# Changing a nanobody against an acyl carrier protein

The target is an acyl carrier protein from Flavobacteriaceae: MDTLKILDTIKDGLLDSIPNIAKEQIQLEAHLKNDLGIDSLSSMFFLTYLEDHIHGFEVNADTIEARHFNTLQTIYDYVLSELKVNTSVSVH

The starting binder is a nanobody (VHH): EVQLVESGGGQVETGGSLRLSCQASGSTSGIQLIAWFRQRPGKEREFVATIGMDNGATTYGSSVKGRFTISRDNAKSTVYLQMNSLKPEDTAVYYCYAGEGWVRSWGQGTQVTVSS

The two are predicted to dock like this:
Amino acid sequence: MDTLKILDTIKDGLLDSIPNIAKEQIQLEAHLKNDLGIDSLSSMFFLTYLEDHIHGFEVNADTIEARHFNTLQTIYDYVLSELKVNTSVSVH
Amino acid sequence: EVQLVESGGGQVETGGSLRLSCQASGSTSGIQLIAWFRQRPGKEREFVATIGMDNGATTYGSSVKGRFTISRDNAKSTVYLQMNSLKPEDTAVYYCYAGEGWVRSWGQGTQVTVSS
Repeated sequence: MDTLKILDTIKDGLLDSIPNIAKEQIQLEAHLKNDLGIDSLSSMFFLTYLEDHIHGFEVNADTIEARHFNTLQTIYDYVLSELKVNTSVSVH
Repeated sequence: EVQLVESGGGQVETGGSLRLSCQASGSTSGIQLIAWFRQRPGKEREFVATIGMDNGATTYGSSVKGRFTISRDNAKSTVYLQMNSLKPEDTAVYYCYAGEGWVRSWGQGTQVTVSS
């Protein structure tokens, strides 16, 4: 339940931060730069949105790499790893 | 690695002015933008202003547009926020932010208090 809410929150953050995109463009494989057009200004707004709306998440300068923000899927994986949410619990 | 140090905060009466400074040090050549955010008591962080390090382009939050001015020195090591016509609603901790791709740094914050 919380993991699905996290994904929706990330989508809302992209929609809020990147001008002139539509919700249907925000698919798991969508590339933030090449498909959605994120730039330094929208990146700033997006990261701030995530920290303000995802409880317990802060961008960690020690772990963050550019590849974590290539696509919606990789952002989701990074956010979960930083929250230390164990998605395998839902496998039961 | 980038370190940011804010200064210039303090107490001022309504209608007064303050100038905040943000000094960047460390590996600063890759910084793409510097921005100011603020957090008012009991509120989420609010965007205040940003300046692009390559093109000098500025963007302001609607609540401060026309009253605040962001600028940088010639060496691009210090970014300023000139705050004019201050109101009690401007009372907040002001944070400097630096962005380089997905890497970001925050300063420690400086308190601004505007008395009525």

The site is largely helical. Target Ser40, Met44, Phe45, Leu47 and Thr48 form a mostly uncharged surface, with acidic Glu51 and Asp52 at one end and loop residues Ile38, Val59 and Ile64 nearby. The nanobody meets it with both its CDR loops and its framework. Numbering runs sequentially along each chain and follows no antibody scheme.

All structures and outcomes here are computed, and none has been tested by experiment. Each variant is built on and compared with the reference, the best design so far.

## A35L

Binder Ala35, in CDR1, rests against target Met44. What does a leucine do here?

Result: The variant comes out far behind in the prediction, with no reliable binding pose. A larger side chain probably crowds Met44.

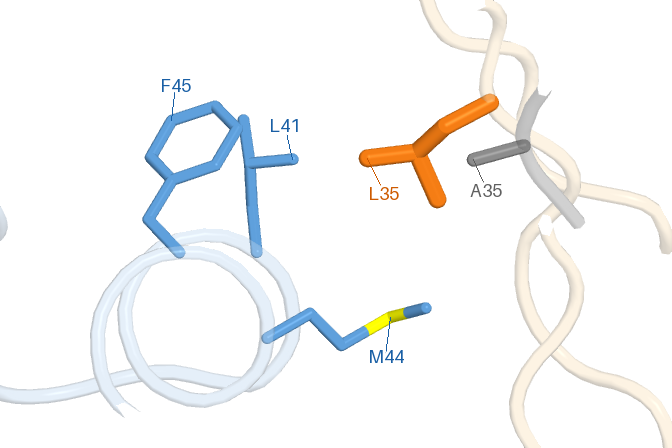
A35L beside target Leu41, Met44 and Phe45, with the old side chain gray, the new one orange and target residues blue. Each close-up shows one of several predicted models, with close polar atoms joined by dashes; only those that persist from model to model count as bonds in the text.

## Y97V and R104A

In the binder's CDR3, Tyr97 lies against target Met44, while Arg104 touches target Leu47 and Val59 and forms a salt bridge with Glu51. How does shortening both, to valine and alanine, fare?

Result: It falls far behind, and the complex cannot be modelled with confidence. Lost nonpolar contact and a lost charge pair could both contribute.

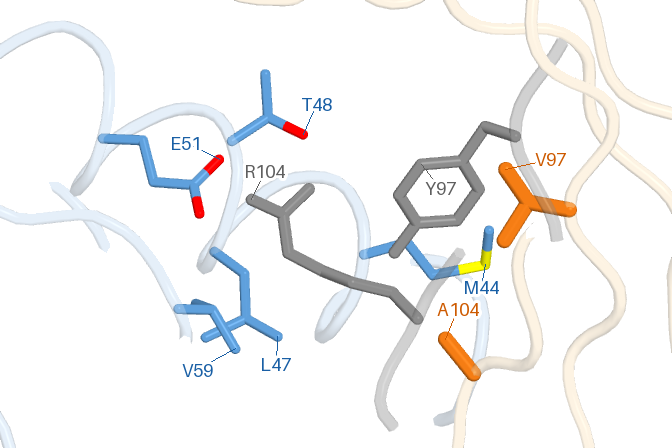
R104A and Y97V with target Met44, Leu47 and Glu51.

## T59I and R104G

Binder Thr59, in CDR2, grazes target Leu41 and becomes isoleucine. Arg104, the partner of target Glu51, becomes glycine. What follows?

Result: The prediction puts this far behind, without a dependable pose. Losing the arginine's contacts may matter in this reference, but neither change is tested alone.

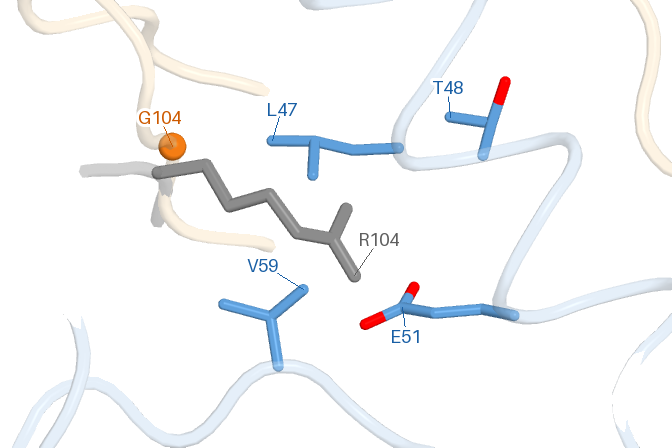
R104G with target Leu47, Glu51 and Val59.

## L33P, Y97F and W102F

Binder Leu33, in CDR1 against target Ser40, becomes proline. Tyr97, on target Met44, becomes phenylalanine. So does CDR3's Trp102, which nestles among target Leu32, Ile38, Ser43, Phe46, Leu47, Ile64 and Phe69. What is the combined effect?

Result: The variant trails by a wide margin, and its placement is uncertain. A smaller ring might underfill that hydrophobic pocket, although the other changes could equally be responsible.

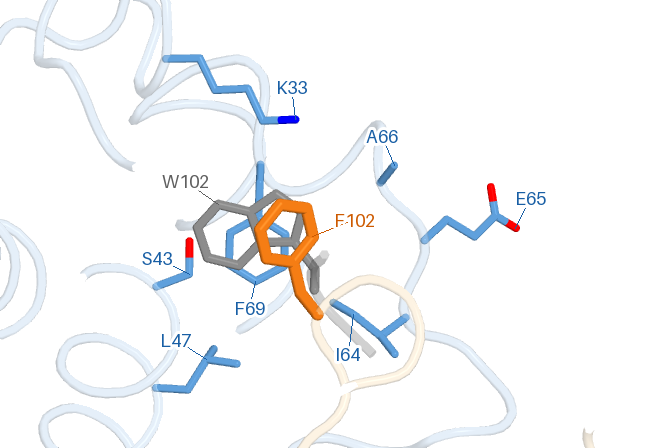
W102F among target Leu47, Ile64 and Phe69.

## L33N, T50I and G101N

Binder Leu33, on target Ser40, becomes asparagine. Thr50 in CDR2, brushing target Leu41 and Met44, becomes isoleucine, and Gly101 in CDR3, brushing target Ser43, becomes asparagine. How does this set compare?

Result: It comes out far behind, with no trustworthy pose. Added polarity, bulky branching or lost glycine flexibility could each be the cause.

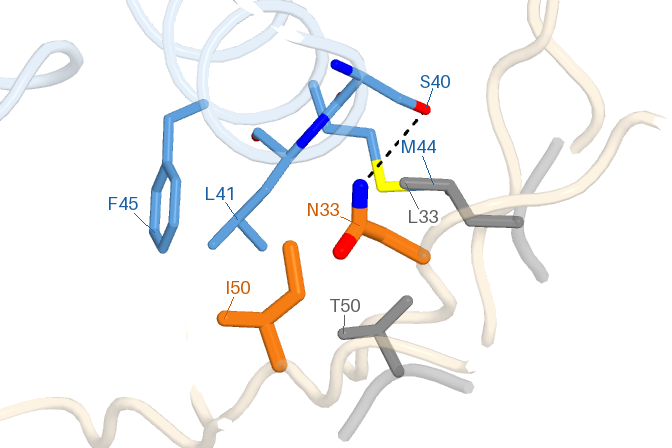
L33N and T50I near target Ser40, Leu41 and Met44.

## Y97R

Binder Tyr97 sits on target Met44, not far from Glu51. What happens with an arginine in its place?

Result: This single change lands far behind in the prediction and leaves the binding mode unresolved. A flexible, charged side chain is probably a poor substitute for a ring against methionine.

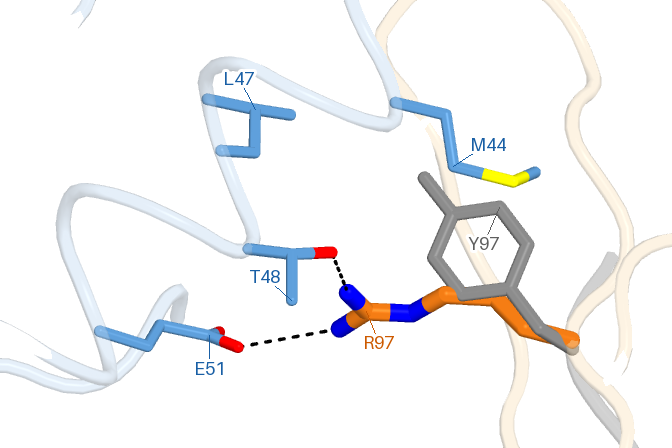
Y97R with target Met44, Thr48 and Glu51.

## L33P

Binder Leu33 contacts target Ser40. How does proline fare here on its own?

Result: Far behind again, with no reliable pose. Proline has less reach and no backbone NH, so it may both remove a contact and distort CDR1. This change alone could account for the earlier loss with Y97F and W102F.

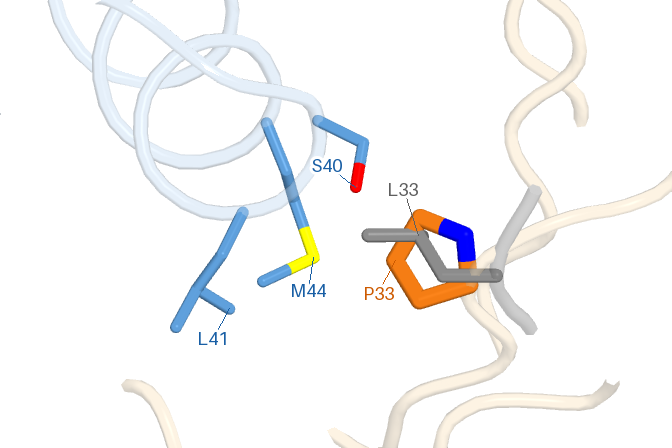
L33P near target Ser40, Leu41 and Met44.

## L33F, Y97R and R104L

Binder Leu33, on target Ser40, becomes phenylalanine, and Tyr97, on target Met44, becomes arginine. Arg104, which touches target Leu47, Val59 and Glu51, becomes leucine. Where does this combination stand?

Result: It comes out behind, though by less than Y97R alone. Phe33 spreads across target Ser40, Leu41 and Met44, and Leu104 meets Met44 and Leu47. Arg97 hydrogen-bonds to target Thr48 and pairs with Glu51. However, framework Arg45 loses its bridge to Glu51, and framework Phe47 leaves Met44. The new nonpolar contacts may partly make up for the missing tyrosine.

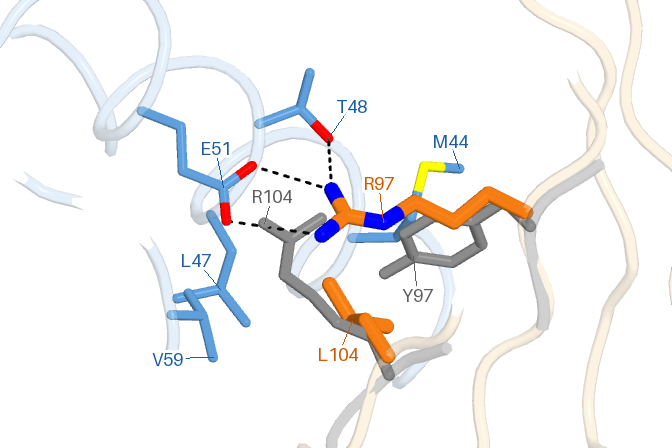
R104L and Y97R with target Met44, Leu47, Thr48 and Glu51.

## L33M, Y97F and R104S

Binder Leu33, on target Ser40, becomes methionine, and Tyr97, on target Met44, becomes phenylalanine. Arg104 trades its bridge to target Glu51 for a serine. What does the prediction show?

Result: The variant finishes far behind and has no well-defined pose. The first two changes are chemically mild, which casts suspicion on R104S without establishing it as the cause.

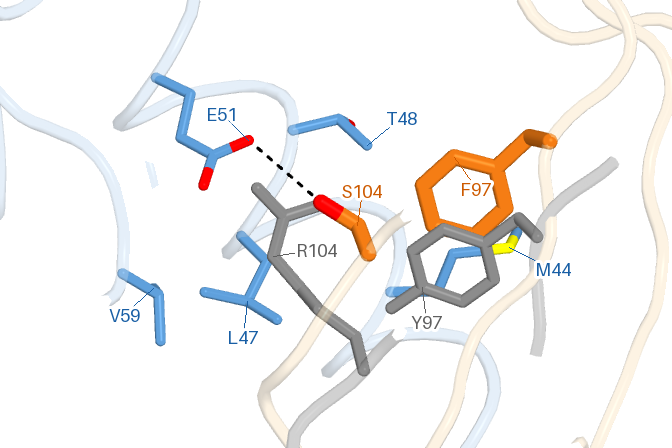
R104S and Y97F with target Met44, Leu47 and Glu51.

## G52K and V103L

Binder Gly52, in CDR2, makes no lasting contact with the target and becomes lysine. Val103, in CDR3, grazes target Ile64 and becomes leucine. What do the longer side chains do?

Result: They come out ahead in the prediction, and this variant becomes the reference. Lys52 lightly touches target Asp39, Ser40 and Leu41, while Leu103 still only grazes Ile64. A positive charge near Asp39 may help, but such faint contacts do not clearly explain the gain.

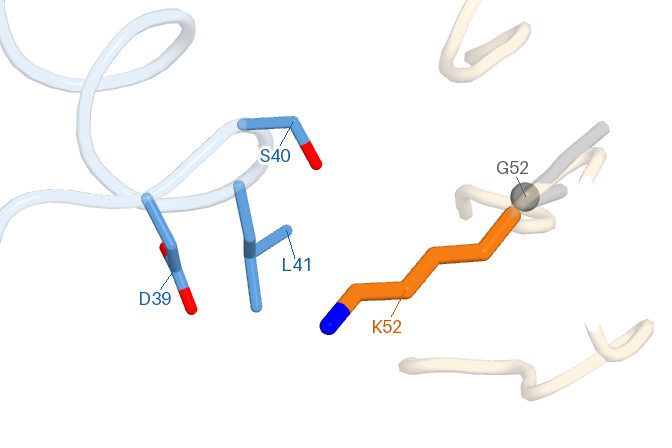
G52K near target Asp39, Ser40 and Leu41.

## G99L

Binder Gly99, in CDR3, has no steady partner on the target. What is the effect of a leucine?

Result: The variant comes out far ahead, and Leu99 is carried forward. It settles against target Ser43 and Met44, probably filling space that glycine left empty. Binder Arg104 adds a salt bridge to target Glu58, while binder Ala35 eases away from Met44 and binder Arg45 loses its bridge to Asp52.

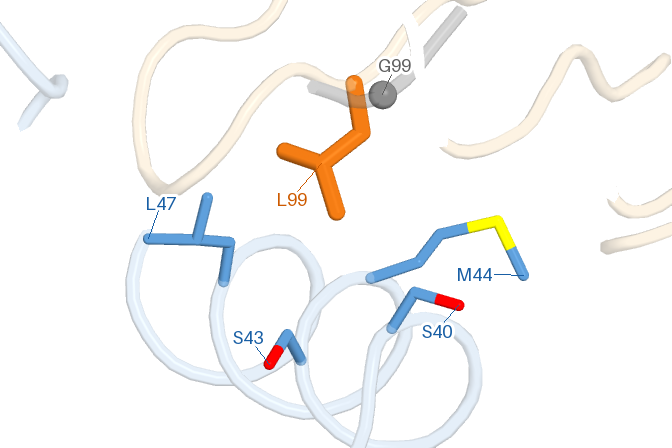
G99L with target Ser40, Ser43, Met44 and Leu47.

## Q32D and R104G

Binder Gln32, in CDR1 against target Ser40, becomes aspartate. Arg104, now touching target Leu47 and bridging Glu51 and Glu58, becomes glycine. How does the pair fare?

Result: It comes out about level, so the reference stays. Asp32 only brushes Ser40 and Gly104 makes no lasting contact, but framework Trp106 gains a hydrogen bond to target Glu51. The arginine's bridges appear dispensable here, perhaps because Leu99 now helps hold the loop in place.

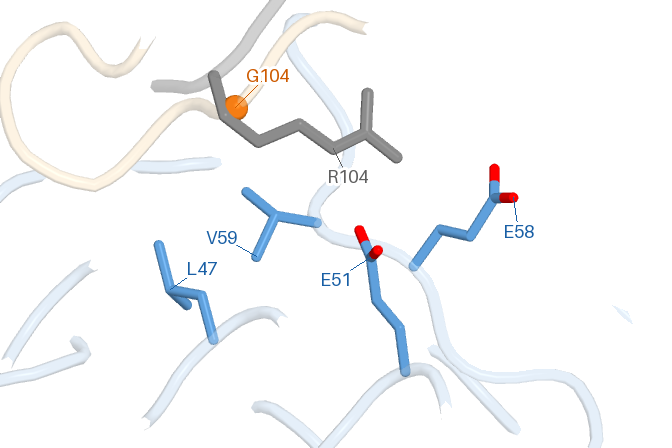
R104G with target Leu47, Glu51 and Glu58.

## M53S, N55D and R104P

Binder Met53 and Asn55, CDR2 residues without steady target contacts, become serine and aspartate. Arg104, on target Leu47 and paired with Glu51 and Glu58, becomes proline. What is the outcome?

Result: The prediction places this ahead, and all three changes enter the reference. Pro104 rests on target Val59, and binder Trp106 hydrogen-bonds to Glu51. Ser53 and Asp55 stay clear of the target, while binder Gln32 loses Ser40 and Trp102 loses Phe46. Proline may stiffen CDR3 in a useful shape, but the credit cannot be divided among the changes.

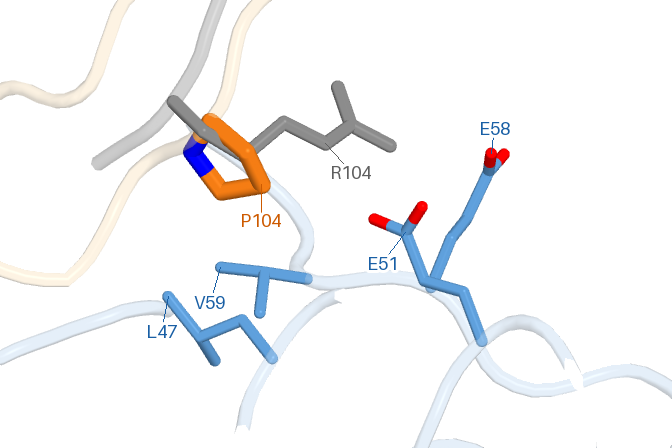
R104P with target Leu47, Glu51 and Val59.

## L33I, A35Y and Y97S

Binder Leu33 now touches target Ser40 and Met44, Ala35 grazes Met44, and Tyr97 lies against it. What happens when they become isoleucine, tyrosine and serine, respectively?

Result: The variant drops far behind. Tyr35 meets target Leu41 and Met44 and hydrogen-bonds to the Ser40 backbone, but Ile33 and Ser97 keep only faint contacts. The framework contacts shift too, with binder Phe47 leaving Met44 and Trp106 leaving Thr48 and Glu51. Bulk at position 35 and a gap at 97 may together disturb the fit around Met44.

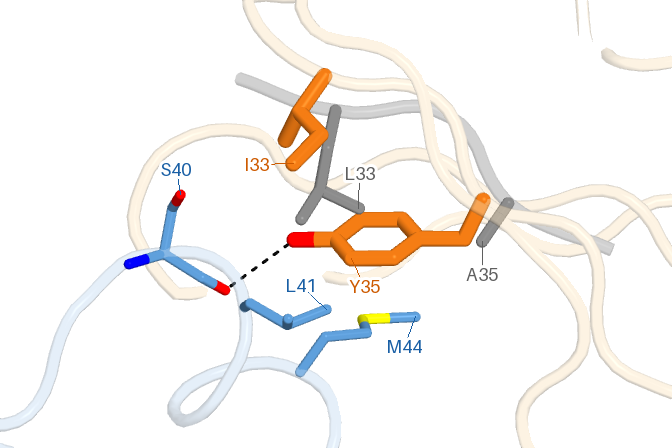
A35Y and L33I with target Ser40, Leu41 and Met44.

## P104Y

Binder Pro104 sits on target Val59. How does tyrosine compare?

Result: The two finish roughly even, and proline stays. Tyr104 touches target Leu47, Glu51 and Val59, with hydrogen bonds to Glu51 and the Val59 backbone. These extra contacts bring no clear predicted gain, possibly because they come at the cost of proline's rigidity.

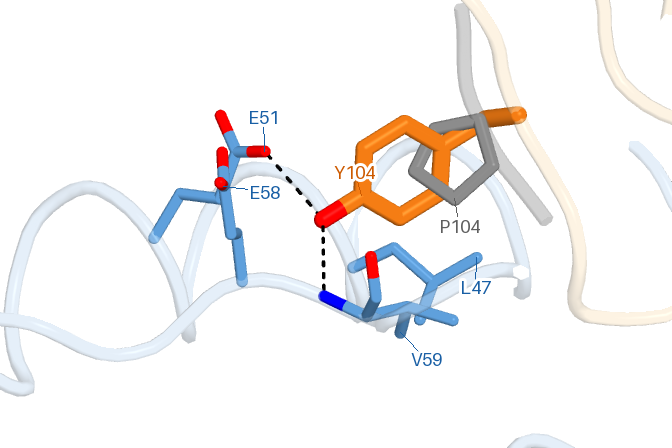
P104Y with target Leu47, Glu51 and Val59.

## T59I, L99V and W102Y

Binder Thr59, grazing target Leu41, becomes isoleucine, and Leu99, on target Ser43 and Met44, becomes valine. Trp102, in the pocket lined by target Leu32, Ile38, Leu47, Ile64 and Phe69, becomes tyrosine. Where does this leave the design?

Result: It is about even in the prediction, and the reference is kept. Ile59 presses on Leu41, and Val99 shifts to target Ser40. Tyr102 keeps target Ile38, Ser43 and Phe69 and adds Asp39, but loses Leu32, Leu47 and Ile64. New contacts from CDR1 and CDR2 may offset the emptier pocket.

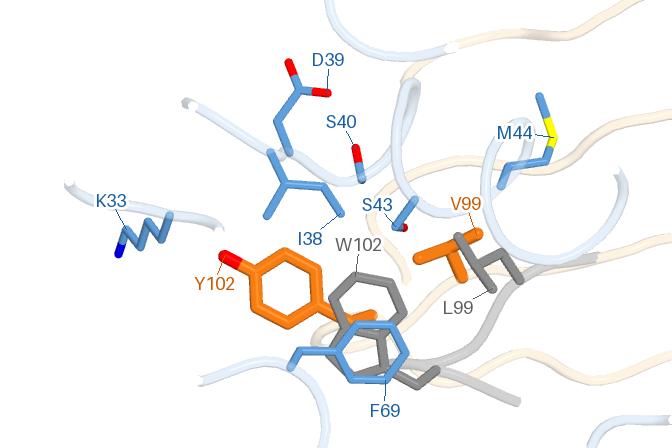
W102Y and L99V with target Ile38, Ser40, Ser43 and Phe69.

## T50G, L103K and P104T

Binder Thr50, brushing target Leu41 and Met44, becomes glycine. Leu103, now against target Ala61, becomes lysine, and Pro104, on target Val59, becomes threonine. What do these changes bring?

Result: The variant comes out far behind. Gly50 loses touch with the target, and Lys103 and Thr104 only skim it. Binder Leu99 loses target Ser43, Trp102 swaps Ile38 for Ala66, and Trp106 loses its bond to Glu51. More polar side chains may seat CDR3 poorly on this nonpolar patch, though T50G could also contribute.

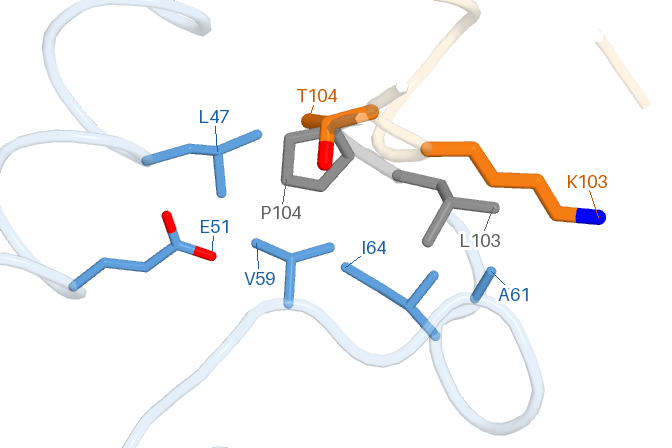
P104T and L103K with target Val59, Ala61 and Ile64.

## The final design

The best design carries G52K, M53S, N55D, G99L, V103L and R104P. It comes out far ahead of the start in the prediction, with a confidently modelled interface.

Its sequence is: EVQLVESGGGQVETGGSLRLSCQASGSTSGIQLIAWFRQRPGKEREFVATIKSDDGATTYGSSVKGRFTISRDNAKSTVYLQMNSLKPEDTAVYYCYALEGWLPSWGQGTQVTVSS

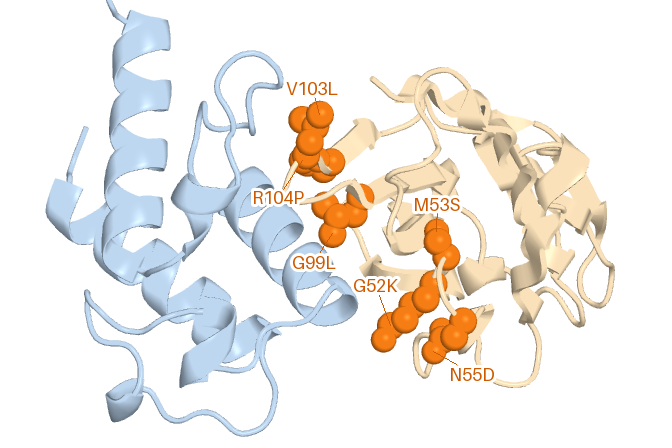
The final complex, with the target pale blue, the binder pale orange and the changed side chains as orange spheres.

## What this target wants

The predictions favor a hydrophobic and aromatic surround for target Met44, supplied by binder Leu33, Phe37, Phe47, Tyr97 and Leu99. Leucine in place of glycine at 99 gives the clearest gain from a single change. Binder position 102 suits a large aromatic in the pocket near target Ile38 and Phe69: tryptophan contacts it broadly, and tyrosine holds level alongside other changes.

At the edge, the predictions favor nonpolar Leu103 and Pro104 against target Ala61 and Val59, with tyrosine an equal option at 104. In the later designs, target Glu51 seems adequately served by a hydrogen bond from binder Trp106, without a salt bridge from position 104.

The changes to avoid on their own evidence are proline at binder position 33, leucine at 35 and arginine at 97. More broadly, the predictions favor keeping position 35 small and Tyr97 in place, since every variant that alters either comes out behind.